Engineer: The binder covers a surface of VacJ from Phaeodactylibacter where helices and loops mix acidic side chains with aromatic and aliphatic ones.

The target is: MDFYKINRTALVVKPKPALIEWANEVFPEQPLDYADMDQHDEADIFLLPDFEDVEDVLSHLKANVEDLLSVLLEGWSLDENDWPETLDWALFERFYDYHVETMVTDTIEED

The starting minibinder, our first parent, is: VPADFREEIRRVARRIAGARSLDAFEEYAEELRRIFDRFLRLRENGELSRDEDREYDDSLDRFYRFLERRMRLLERRQ

Predicted structure:
Amino acid sequence: MDFYKINRTALVVKPKPALIEWANEVFPEQPLDYADMDQHDEADIFLLPDFEDVEDVLSHLKANVEDLLSVLLEGWSLDENDWPETLDWALFERFYDYHVETMVTDTIEED
Amino acid sequence: VPADFREEIRRVARRIAGARSLDAFEEYAEELRRIFDRFLRLRENGELSRDEDREYDDSLDRFYRFLERRMRLLERRQ
Repeated sequence: MDFYKINRTALVVKPKPALIEWANEVFPEQPLDYADMDQHDEADIFLLPDFEDVEDVLSHLKANVEDLLSVLLEGWSLDENDWPETLDWALFERFYDYHVETMVTDTIEED
Repeated sequence: VPADFREEIRRVARRIAGARSLDAFEEYAEELRRIFDRFLRLRENGELSRDEDREYDDSLDRFYRFLERRMRLLERRQ
């Protein structure tokens, strides 16, 4: 097995209770329990460009928050009419916790 | 995607989200796959608009992300 450090920033995104509350409003027939989900510690991971510092990462995320939220919410409902009307940074912070990691190692060489 | 295609996807996606067993999930996921098979045939026949053709791969990616999320949620209940 080979180890390739890559020049990317990993964004790790985890649901908050408010996201699960929204999902249960959309699909009330099969309600989810946040405590059960948190026990399994689900996360989505995004590979961003390499940034020199955290402020640049945050600026990039805020500038692209509508696209970020769209990709995330597609995993919960394919019907955009189910989504909150405004996809902004406040909504992202209400629905998700996140952190960034800069030590990313790939075990597959990509050309 | 054509407008009637979007409505079919929406209807099946709600059944997928409501599935109470892995057997039901698999049945509904196969129904959604058949919808995309029809979409693929329209694409191959040149019957999609420029926007619809461009959206095919994005629609498929969104579908797989949705299926994966819902399958994981169901497995935790089992």

How do they meet?

Analyst: Mainly through binder helices 1 and 3. Binder F66 and L73 rest against target W76, while surrounding arginines pair with the target's acids. All structures and outcomes here are computed, not measured.

Engineer: What does R14L do in helix 1?

Analyst: Predicted binding is reduced. The arginine forms salt bridges with target D79 and D82, which leucine cannot make, and the design has no reliable pose.

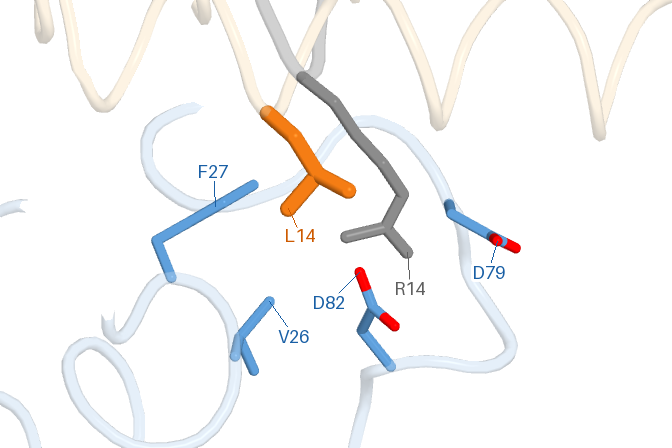
R14L, with the old side chain gray, the new one orange, and target V26, F27, D79 and D82 blue. In every panel, a dashed line is a polar contact in that particular model; the text counts only contacts that most of the models share.

Engineer: And R11A with M71L?

Analyst: Predicted binding is essentially unchanged, so the parent stays. Neither position, in helices 1 and 3 respectively, steadily touches the target before or after.

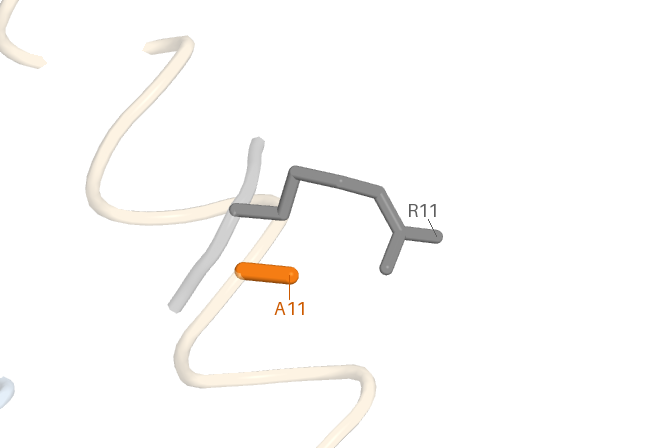
R11A, with no target residue near enough to draw.

Engineer: What about R14A with R20L?

Analyst: It ranks about level, and is not kept. Alanine trades the salt bridges for packing on target F27, while the loop leucine meets target Q30 as arginine does. Those bridges may be dispensable, unless R20L compensates.

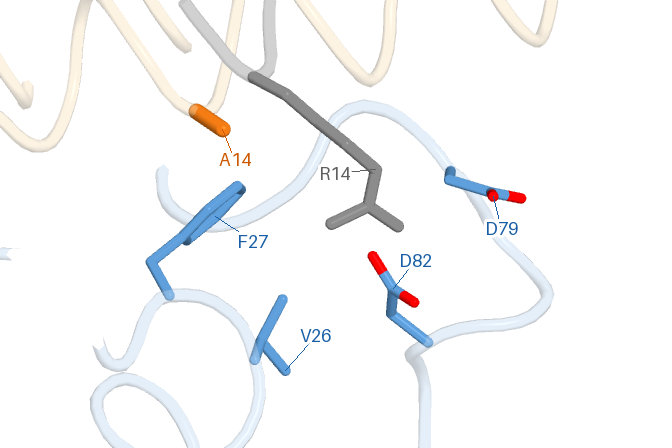
R14A with target V26, F27, D79 and D82.

Engineer: How does A19Q fare in that loop?

Analyst: It underperforms in silico. The alanine only grazes target Q30, and the glutamine design cannot be placed confidently, so the contacts offer no explanation.

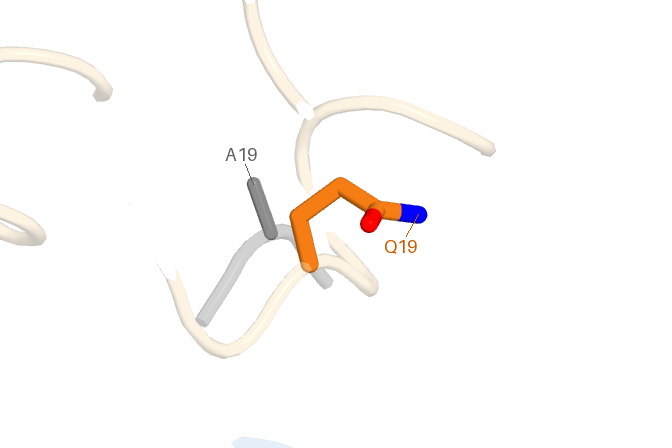
A19Q, with no target residue within drawing range.

Engineer: Suppose we combine R10I and R76Y?

Analyst: Predicted binding is improved, and this becomes the parent. In helix 1, isoleucine keeps the packing on target D79 without the salt bridge. In helix 3, tyrosine replaces a salt bridge to target E42 with a hydrogen bond, and lies against target H40 and E42. Its ring and hydroxyl plausibly suit this polar edge, though either edit could supply the gain.

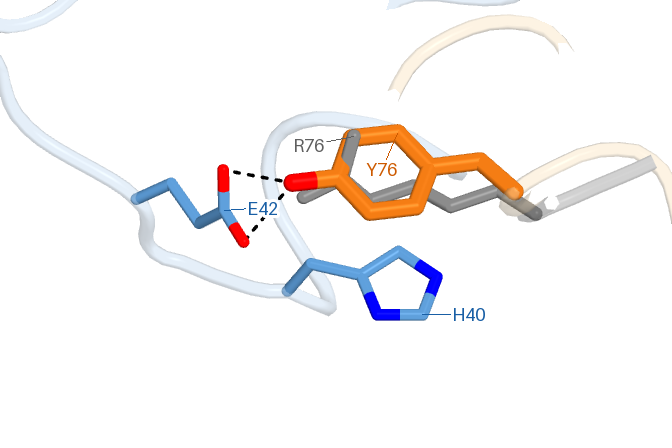
R76Y with target H40 and E42.

Engineer: What about R62F in helix 3?

Analyst: That ranks worse. Arginine packs against target E74 and pairs with its charge; phenylalanine yields no dependable pose. A bulky ring may fit poorly beside that acid.

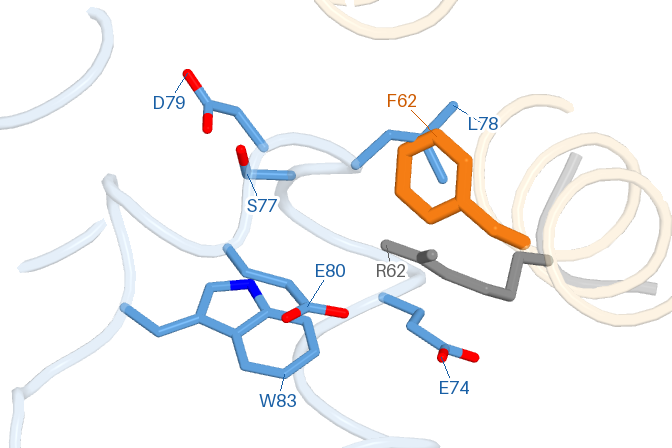
R62F overlaid on the parent's pose, with target residues including E74, S77 and L78.

Engineer: And I10R with A17W?

Analyst: Predicted binding is sharply reduced, with no trustworthy pose. In the parent's helix 1, I10 touches target D79 and A17 touches target F27. Since the starting design accommodates R10, crowding by tryptophan is the likelier cause, though it is not isolated.

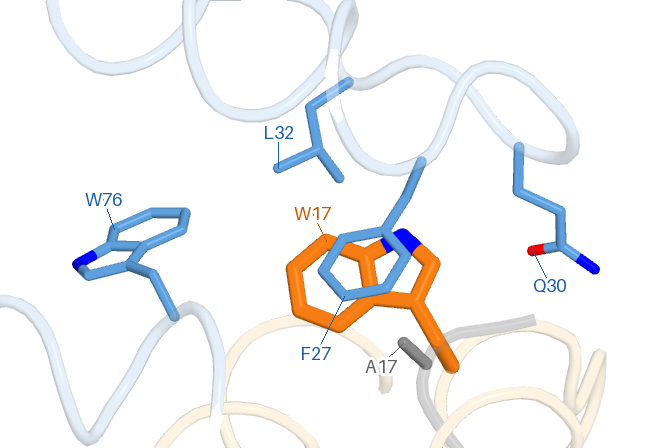
A17W with target F27, Q30, L32 and W76.

Engineer: What happens with F66L and L73G in helix 3?

Analyst: The design ranks far worse and has no settled placement. Binder F66 covers target W76 and L78, while binder L73 meets target L32, M37 and W76. Shrinking both probably strips away hydrophobic packing, and glycine may also loosen the helix.

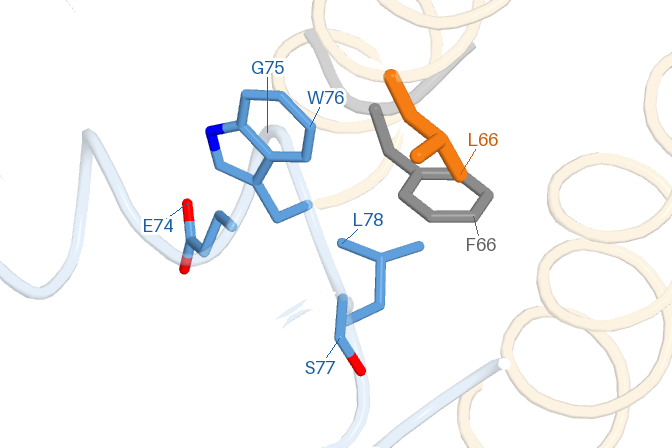
F66L with target W76, S77, L78 and their neighbours.

Engineer: How about R14F?

Analyst: It underperforms in silico, and its pose is uncertain. Phenylalanine cannot reproduce the salt bridges to target D79 and D82. Given that the alanine design holds level and the leucine design falls, hydrophobic bulk may matter more than lost charge.

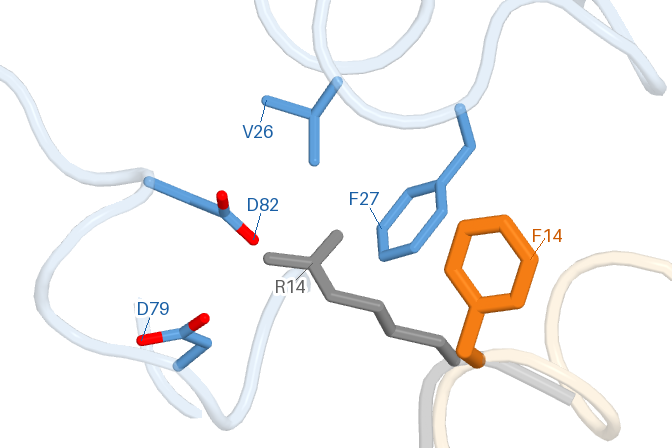
R14F with target V26, F27, D79 and D82.

Engineer: And Y76S?

Analyst: Predicted binding is reduced. Tyrosine's packing on target H40 and E42 disappears, along with its hydrogen bond. Serine also has a hydroxyl but makes no lasting contact, presumably because it is too short.

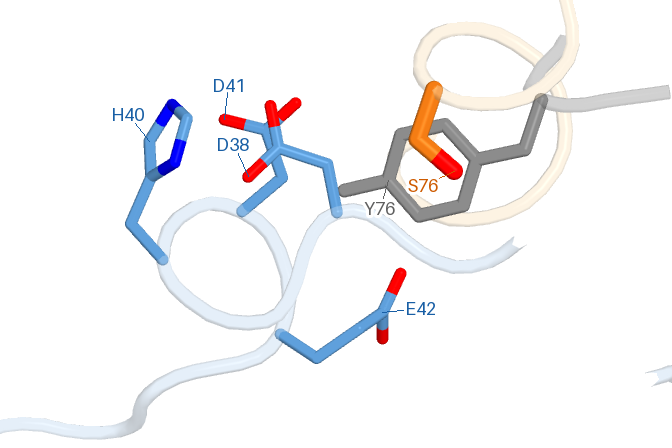
Y76S with target D38, H40, D41 and E42.

Engineer: What does G18I do in helix 1?

Analyst: It outperforms the parent in silico and is carried forward. Glycine scarcely reaches target Q30, whereas isoleucine packs against target F27, E29 and Q30, apparently filling unused space. Binder A19 also gains a backbone hydrogen bond to that glutamine, and binder R77 packs against it.

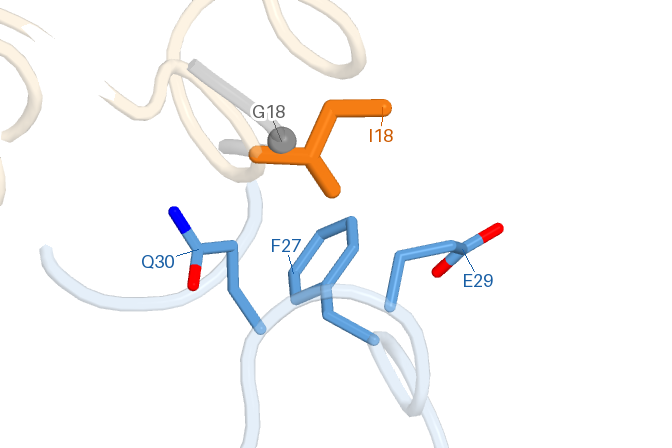
G18I with target F27, E29 and Q30.

Engineer: What about A17H with Y76F?

Analyst: That ranks far worse, with no reliable pose. In the parent, A17 meets target F27 and Y76 meets target H40. Histidine may crowd the first site, as suspected for tryptophan, but losing the tyrosine hydroxyl could contribute.

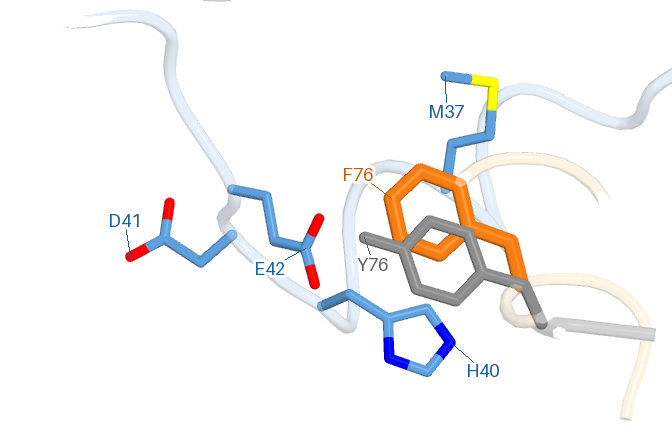
Y76F with target M37, H40, D41 and E42.

Engineer: And A13R in helix 1?

Analyst: Predicted binding is greatly reduced. Alanine sits against target L78, and the arginine design finds no convincing placement. A long, charged side chain probably cannot fit this nonpolar contact, even with target D79 nearby.

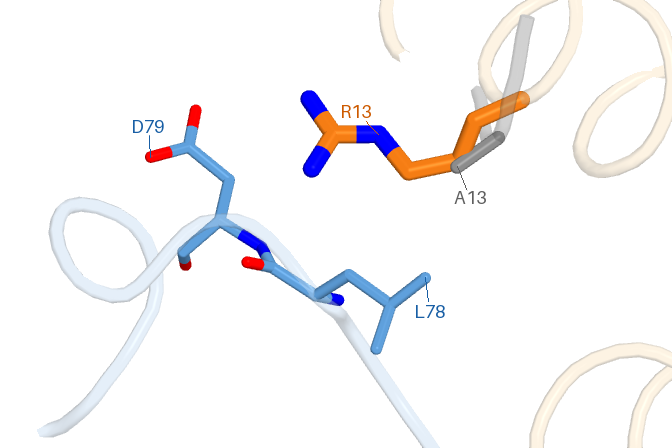
A13R with target L78 and D79.

Engineer: How does R62Q compare?

Analyst: It ranks worse. Glutamine still packs on target E74, but a hydrogen bond replaces the salt bridge. That neutral pairing may repay the cost of burying a polar group less well. A new hydrogen bond from binder R6 to the backbone of target L78 does not rescue the design.

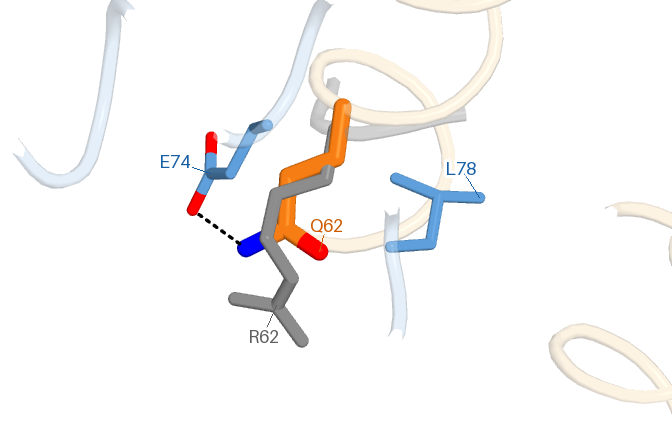
R62Q with target E74 and L78.

Engineer: What about R70K with Y76R, both in helix 3?

Analyst: The pair underperforms in silico. Binder R70 touches target F27 and hydrogen-bonds to the backbone of target W76; lysine bonds to target Q30 instead. Position 76 swaps packing on target H40 for a salt bridge to target D41. Binder R65 and R72 also lose their bridges to target E74 and E42, so the cost may be spread across the helix.

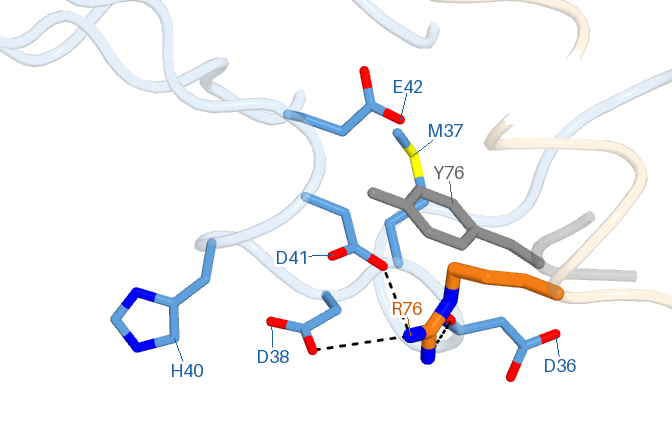
Y76R with target residues including H40, D41 and E42.

Engineer: And R62A with R70H?

Analyst: Predicted binding is greatly improved, and both edits are kept. Alanine retains packing on target E74 without the salt bridge. Histidine keeps the hydrogen bond to the backbone of target W76 but leaves target F27. Meanwhile, binder R14 moves from target D79 and D82 to pair with target E29 and bond to the backbone of target V26. Shorter side chains may let the binder settle differently, though neither edit can take the credit alone.

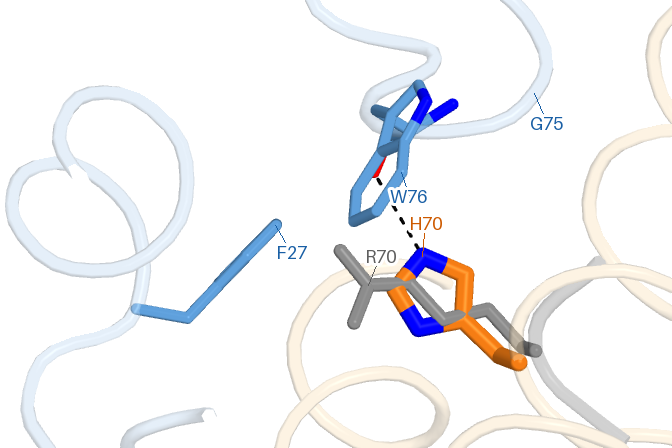
R70H with target F27, G75 and W76.

Engineer: Which design is best overall?

Analyst: That one, which ranks far better than the start and carries R10I, G18I, R62A, R70H and R76Y.

Its sequence is: VPADFREEIIRVARRIAIARSLDAFEEYAEELRRIFDRFLRLRENGELSRDEDREYDDSLDAFYRFLERHMRLLEYRQ

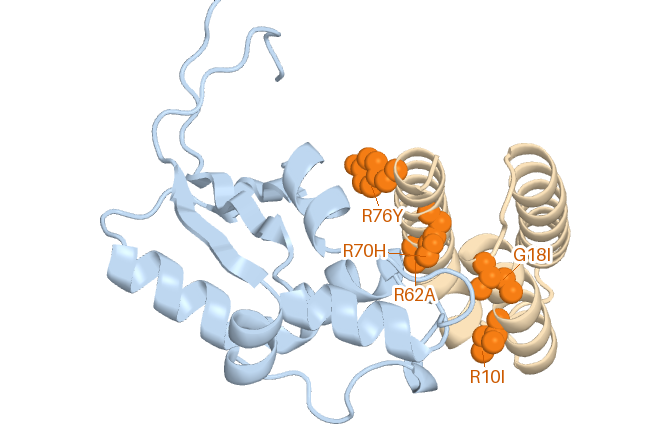
The final complex, with the target pale blue, the binder pale orange, and side chains differing from the start as orange spheres.

Engineer: So what does this target want from a binder?

Analyst: The predictions favor a hydrophobic centre, with binder F66 and L73 over target W76, and binder I18 against target F27. They favor small side chains at binder positions 13 and 17, and tyrosine at 76 to reach target H40 and E42. Binder A62 and H70 are favored as a pair, with histidine bonding to the target backbone. Around this centre, binder R14, R65, R69 and R72 pair with target E29, E74, D44 and E42, respectively.

The predictions argue against enlarging binder positions 13 or 17, placing bulky hydrophobic residues at 14 or 62, using glutamine at 19 or 62, shortening 76 to serine, or trimming 66 and 73 together. Despite the target's many acids, good fit appears to matter more than keeping every salt bridge.